Client: My target is a cupin domain-containing protein. The site offers greasy helical side chains bordered by polar and positively charged ones. How does a 68-residue minibinder cover the first kind while accommodating the second?

The target is: MLTSNQTLDMSPIGMIFHIVKTPRQTNGRSLEMEWEVLPKADGTPLHIHPSAKESYKVTEGQLEINIGGKWKLLQQGEELTVPEGTPHTFRNTTDHITRVYNTHSPAMRYDEYFEGLNSIVSRLSRGSKEKLKINFNSATHLSMLMKKYKEEIVSVNPPNFIVSVLNRIGKLKGLKV

The starting binder is: DRRLLSERKLASLDDLRAEAERFRDSTLDMEDVQGPDTAHFLFDPNTGHIVVLVRENGEYFRYIFRQN

Structure prediction before any mutation:
């Protein structure tokens, strides 16, 4: 269970998340975080949140966000909300850290999802800060996490059927997430 | 959701390559993994099945899933 002021150091995938408001503190209305998006980070794969909206407010640096197939640049002070069911991803193409205030509304189980993501990144990187390699093992673990939280997140790229196949393989292999 | 139809351990890299060659004209080809551990997704146009060829830790596998 995530707590206020907790840090999820996911440097191996280019991100560090700082918990600001937990689902409990907001009575389920939101999960609120401050993100550090590291230089040249490619962000997350293209995905949707079927039943929640997500907002990005850039507090330092700049962020590129793809929403509905179109890249937009957010500069410091600018904000954008991704509607429910809208394909999106982001990236930091600069050599500087970008800081973002990020909100998922409603909170649903996004705190559990990000806690699970942090656990996978930590386990597979073995505590290293070096970039996590995306290979069969890591892709399988990530696919299992997404299928566990299918109400919160659904992959668009890779296509969701690939995620489903990898989830099945992971279960056959006895992997846990 | 996808139903697993077959799981087969292949004896060698040559067997894995032979499987990949059988499906070189596939309309689905995903090489989204780099390094010694890889997965290759193929579509078998004769059956409509998804074929997954895996190299992991020096072992080779073929999985076949039904399309629906």
């Amino acid at each position: 269970m995530l707590t206020s002021n907790q840090t999820l150091d996911m440097s191996p995938i280019g991100m560090i998340f700082h918990i600001v408001k937990t689902p409990r503190q907001t009575n389920g209305r939101s999960l609120e975080m401050e993100w550090e998006v590291l230089p040249k980070a490619d962000g997350t794969p293209l995905h949707i949140h079927p039943s929640a909206k997500e907002s990005y407010k850039v507090t330092e640096g700049q962020l590129e966000i793809n929403i509905g197939g179109k890249w937009k640049l957010l500069q410091q002070g600018e904000e954008l909300t991704v509607p429910e069911g809208t394909p999106h991803t982001f990236r930091n193409t600069t050599d500087h850290i970008t800081r973002v205030y990020n909100t998922h509304s409603p909170a649903m189980r996004y705190d559990e999802y990000f806690e699970g993501l942090n656990s996978i990144v930590s386990r597979l990187s073995r505590g290293s800060k070096e970039k996590l390699k995306i290979n069969f093992n890591s892709a399988t673990h990530l696919s299992m996490l997404m299928k566990k939280y299918k109400e919160e997140i659904v992959s668009v790229n890779p296509p969701n059927f690939i995620v489903s196949v990898l989830n099945r393989i992971g279960k056959l292999k006895g992997l846990k997430v | 959701d996808r139903r697993l139809l077959s799981e087969r351990k292949l004896a060698s890299l040559d067997d894995l390559r032979a499987e990949a060659e059988r499906f070189r004209d596939s309309t689905l080809d995903m090489e989204d993994v780099q390094g010694p551990d890889t997965a290759h997704f193929l579509f078998d146009p004769n059956t409509g099945h998804i074929v997954v060829l895996v190299r992991e830790n020096g072992e080779y596998f073929r999985y076949i899933f039904r399309q629906n």

Consultant: All structures and outcomes here are predictions; none comes from a binding experiment. The binder lays its strands against the target's helices. Residues numbered above 100 belong to the target, the others to the binder. Each design modifies, and is compared with, the best so far: the incumbent.

Client: Take L28E with Y63M. Leu28 grazes Phe161, and Tyr63 rests on Ile169.

Consultant: That design is predicted to bind more weakly, with no reliable pose. Charge near a hydrophobic surface or loss of the aromatic ring could be responsible.

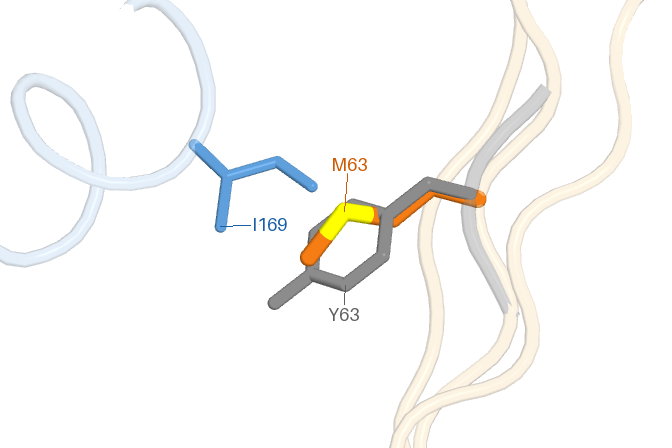
Y63M overlaid on the earlier pose near Ile169, with the old side chain gray, the new orange and the target blue. These views use one predicted model apiece and draw its polar contacts as dashes; some don't hold up in repeat predictions, and the text doesn't count them.

Client: What about F41I with F65I? Phe41 touches Ile162, Val165 and Leu166; Phe65 touches Val165, Arg168 and Ile169.

Consultant: The pair is computed to be unfavorable. The binder's placement becomes uncertain, perhaps because shrinking both rings leaves the helix poorly covered.

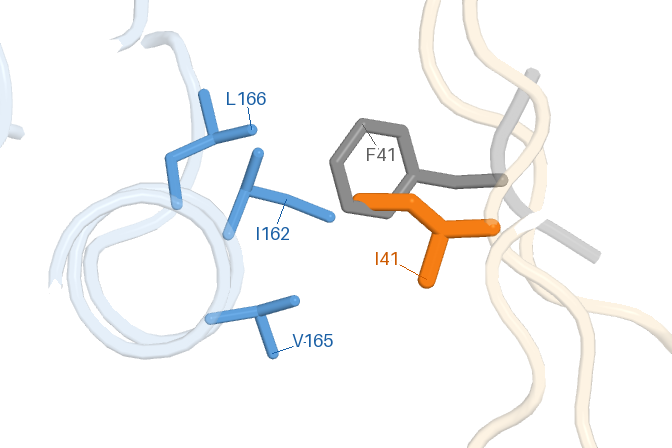
F41I beside target Ile162, Val165 and Leu166.

Client: And L4E with V54F, where Leu4 meets Leu172 and Val54 meets Phe136?

Consultant: Weaker binding is predicted, without a dependable pose. Glutamate may suit Leu172 poorly, or the new ring may crowd Phe136.

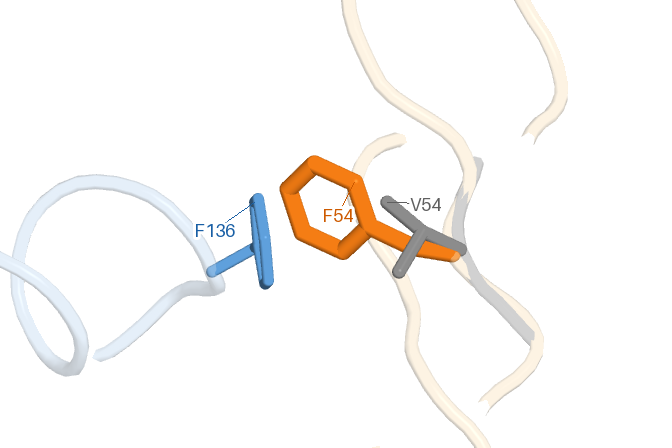
V54F overlaid on the earlier pose near target Phe136.

Client: Suppose those same contacts change through L4W and V54D.

Consultant: That is computed to be strongly unfavorable. No clear arrangement emerges, but aspartate beside Phe136 could lose hydration without gaining a partner.

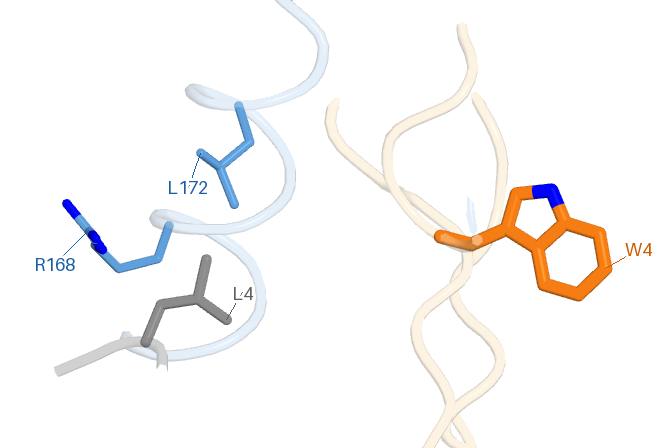
L4W overlaid on the earlier pose near target Arg168 and Leu172.

Client: How about A39K with F65I? Ala39 sits against Phe136, and Phe65 spans Val165, Arg168 and Ile169.

Consultant: This design is predicted to bind more weakly and cannot be placed confidently. Lysine may be too long and polar, or isoleucine too small.

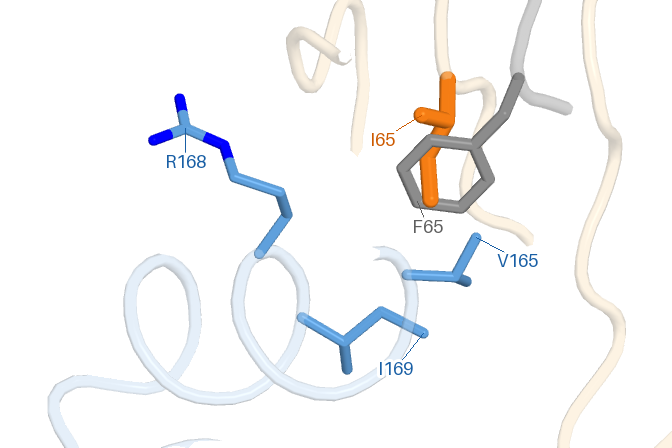
F65I beside target Val165, Arg168 and Ile169.

Client: What does L4W do alone, replacing the leucine against Leu172?

Consultant: It is computed to be unfavorable, so the start remains the incumbent. The pose is uncertain, though a bulky indole plausibly fits less well than leucine.

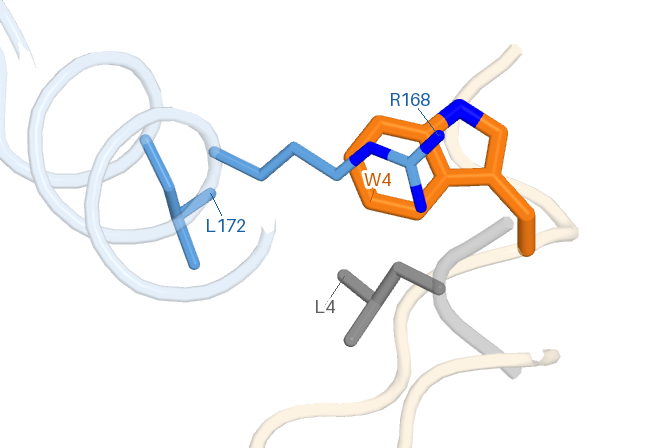
L4W beside target Arg168 and Leu172.

Client: Asp32, on the second strand, has no stable target contact. What happens with D32F?

Consultant: The design is predicted to bind much more tightly and becomes the incumbent. Phe32 nestles against Asn135, Phe136, Ala139 and Leu166, probably burying surface that aspartate cannot. Gln34 also gains a hydrogen bond to Asn135, and Ile50 reaches Val165.

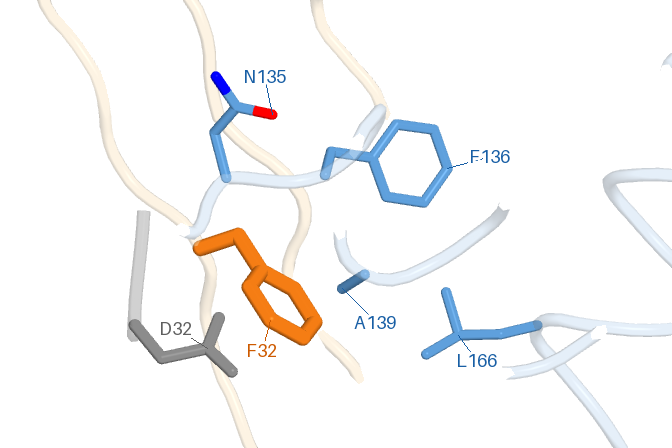
D32F among target Asn135, Phe136, Ala139 and Leu166, with the old binder overlaid on the new pose.

Client: Then Q34D, replacing that hydrogen-bonding partner of Asn135?

Consultant: Predicted binding is essentially unchanged, so Gln34 stays. Asp34 touches Lys133 and makes backbone-mediated hydrogen bonds with Ile134 and Asn135. Losses elsewhere, including Ile50 against Val165, may offset these gains.

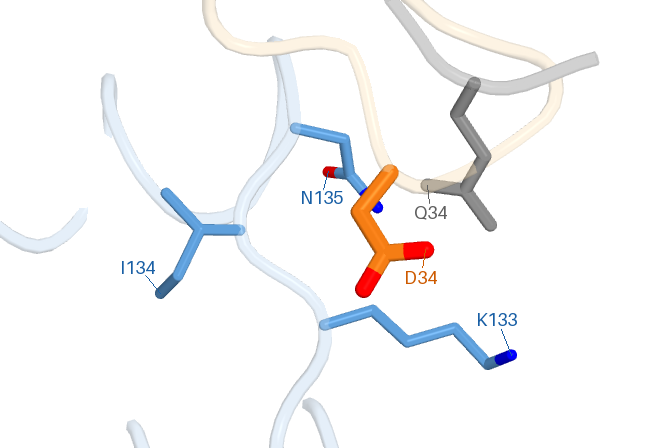
Q34D beside target Lys133, Ile134 and Asn135.

Client: Consider A39F with E56L. Both original residues touch Phe136, and Glu56 forms a salt bridge with Lys173.

Consultant: Together they are computed to be strongly unfavorable. Phe39 reaches Phe136 and Ile169, but Val54 loses Phe136, and Leu56 meets Lys173 without pairing its charge. Crowding and the missing bridge could both matter.

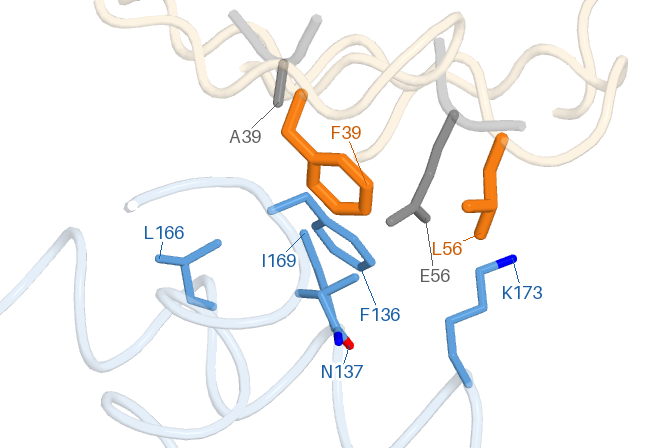
A39F and E56L near target Phe136, Ile169 and Lys173.

Client: And Q34W with E56W? Gln34 contacts Asn135; Glu56 contacts Phe136 and Lys173.

Consultant: The prediction is weaker binding. Trp34 spreads over Ile134, Asn135, Phe136 and Ala139, while Trp56 touches Phe136 and Lys173. The added packing apparently fails to repay the lost hydrogen bond and salt bridge.

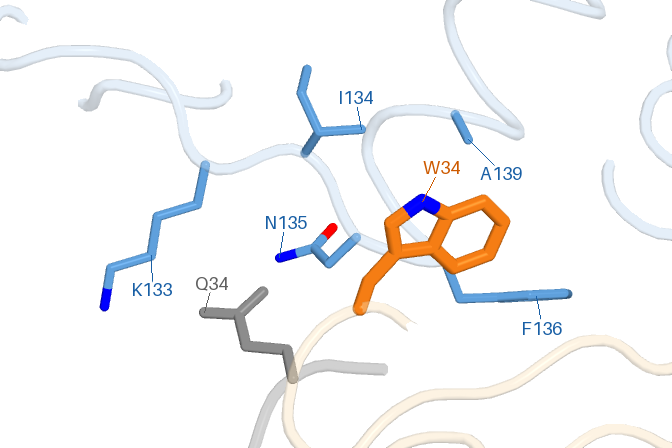
Q34W near target Ile134, Asn135, Phe136 and Ala139.

Client: What about A39M alone, at the alanine facing Phe136?

Consultant: That design is predicted to bind far more weakly. Met39 still touches Phe136, but Phe32 loses Asn135, Phe136 and Ala139. This suggests that alanine leaves room for the neighboring ring.

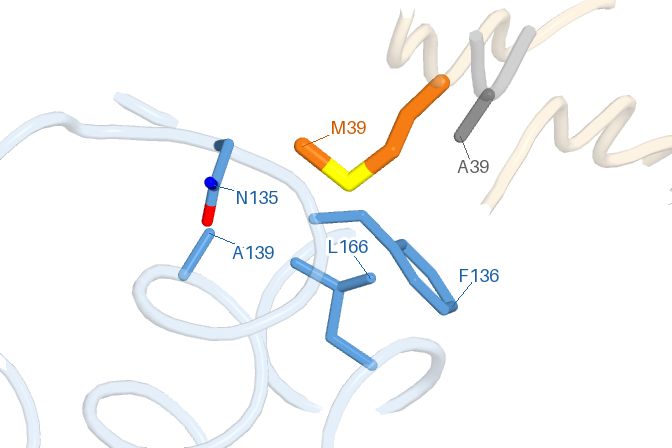
A39M near target Asn135, Phe136, Ala139 and Leu166.

Client: How does F32A fare, replacing the ring against Asn135, Phe136, Ala139 and Leu166?

Consultant: It is computed to be highly unfavorable. Ala32 makes no lasting contact, and Gln34 loses Asn135. Val33 picks up Asn135 and Phe136, but seemingly cannot replace the ring. Phe32 therefore appears to contribute packing beyond merely removing aspartate's charge.

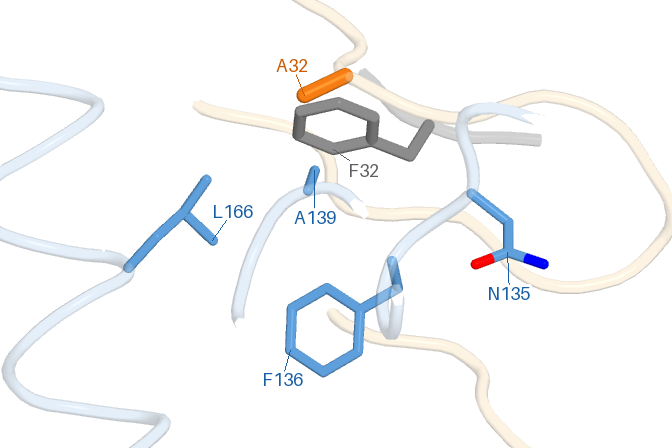
F32A beside target Asn135, Phe136, Ala139 and Leu166.

Client: And F32R at that spot, with F65M at the ring covering Val165, Arg168 and Ile169?

Consultant: Much weaker binding is predicted, with no trustworthy pose. Burying arginine's charge is probably costly, although methionine's share cannot be separated.

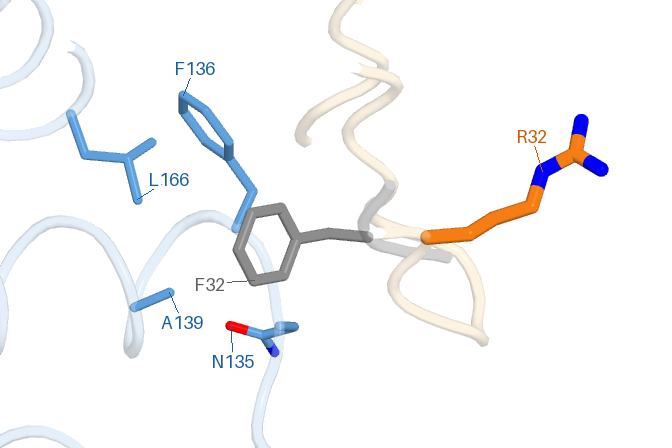
F32R beside target Asn135, Phe136, Ala139 and Leu166.

Client: Take R2V with F61W. Arg2 lies against Phe161 and Val165; Phe61 has no persistent target contact.

Consultant: The pair is computed to be favorable, and both substitutions enter the incumbent. Val2 contacts Ser164 and Val165, Glu7 reaches Leu172, and Gln67 reaches Phe161, although Phe32 loses Leu166. A compact, uncharged residue may suit this helix better. Trp61 has no steady contact either, but could contribute indirectly.

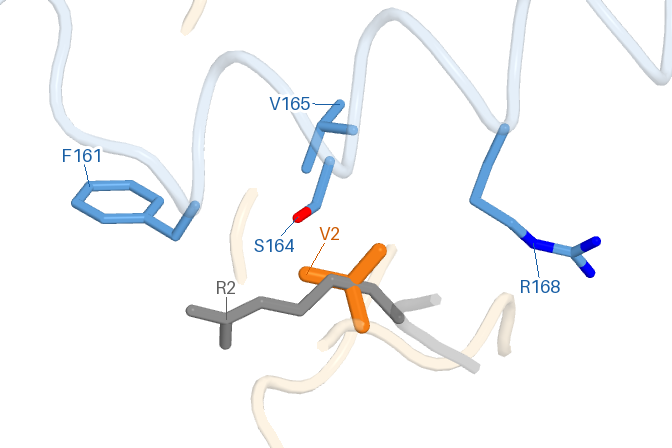
R2V near target Phe161, Ser164, Val165 and Arg168.

Client: What of Q34V with F65S? Gln34 hydrogen-bonds to Asn135, and Phe65 covers Val165, Arg168 and Ile169.

Consultant: This design is predicted to bind much more weakly. Val34 touches Ile134 and Asn135 without that bond, Ser65 only brushes Val165, and Phe32 loses Asn135 and Phe136. Both the loop and the helix seem less well held.

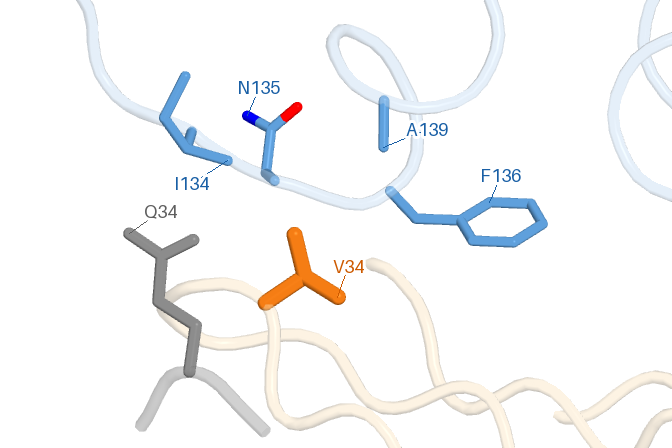
Q34V near target Ile134, Asn135 and Phe136, with the old binder overlaid on the new pose.

Client: And I50S with E56L? Ile50 contacts Phe161 and Val165; Glu56 contacts Phe136 and Lys173.

Consultant: The combination is computed to be very unfavorable. Ser50 scarcely reaches Phe161, and Leu56 touches Lys173 with no salt bridge. The likely problem is mismatched chemistry: polar against greasy, and greasy against charged.

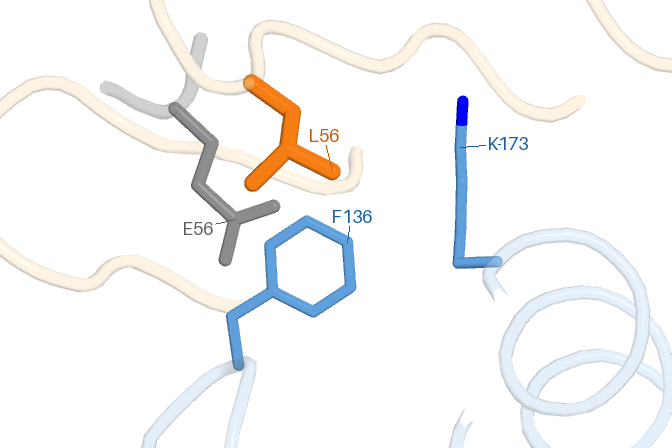
E56L beside target Phe136 and Lys173.

Client: How about V54E with Y63F? Val54 meets Phe136, while Tyr63 lies across Ile169 and Leu172.

Consultant: Binding is predicted to be far weaker. Glu54 forms a salt bridge with Lys173 but gives up Phe136, and Phe63 keeps only Leu172. A new charge pair apparently cannot make up for the lost packing.

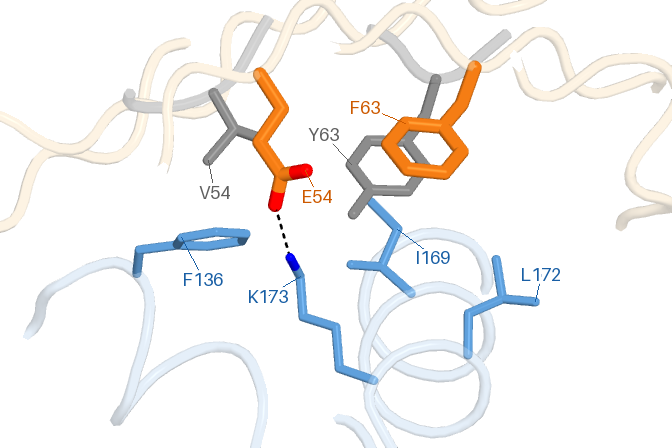
V54E and Y63F near target Phe136, Ile169, Leu172 and Lys173.

Client: What about Q34D with F41I? Gln34 bonds to Asn135; Phe41 touches Ile162, Val165 and Leu166.

Consultant: That design is predicted to bind more tightly and becomes the incumbent. Asp34 hydrogen-bonds to Asn135 and adds a salt bridge with Lys133. Ile41 keeps Ile162 and Leu166, while Phe32 regains Leu166, perhaps given more room. Q34D alone is neutral in an earlier background, and F41I with F65I is unfavorable, so neither substitution earns sole credit.

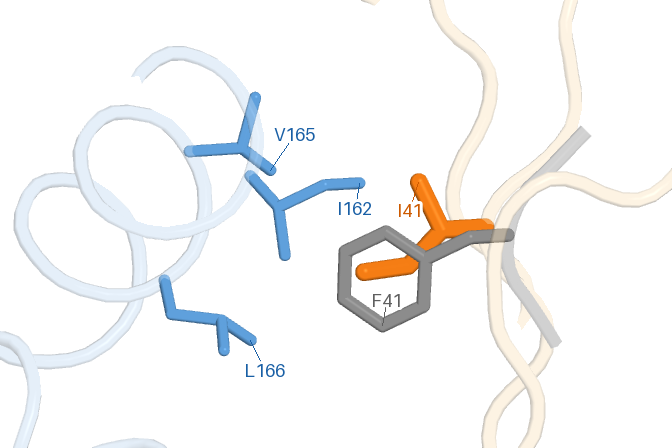
F41I near target Ile162, Val165 and Leu166.

Client: Which design comes out best overall?

Consultant: This incumbent, carrying R2V, D32F, Q34D, F41I and F61W, is predicted to bind much more tightly than the start, with a confidently modelled interface.

Its sequence is: DVRLLSERKLASLDDLRAEAERFRDSTLDMEFVDGPDTAHILFDPNTGHIVVLVRENGEYWRYIFRQN

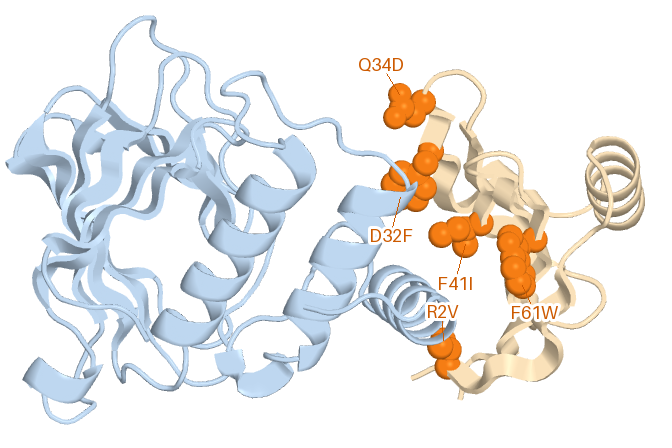
The final complex, with the target pale blue, the binder pale orange and side chains differing from the start as orange spheres.

Client: So what does this target want from a binder?

Consultant: The predictions favor a broad hydrophobic face with carefully sized side chains. The clearest evidence supports phenylalanine at binder position 32 against Phe136, Ala139 and Leu166, a small alanine at 39 beside it, and leucine rather than tryptophan at 4. Val2, Met30, Ile41, Ile50, Val52, Val54, Tyr63 and Phe65 complete that face, though their support comes from paired substitutions or contacts alone.

At the rim, the predictions favor polar partners: Asp34 for Lys133 and Asn135, and Glu56 for Lys173. They argue against bulk at 39 and a small or charged residue at 32. More tentatively, they disfavor charge at 4 or 54, serine at 50, and giving up the ring at 65 or the acid at 56.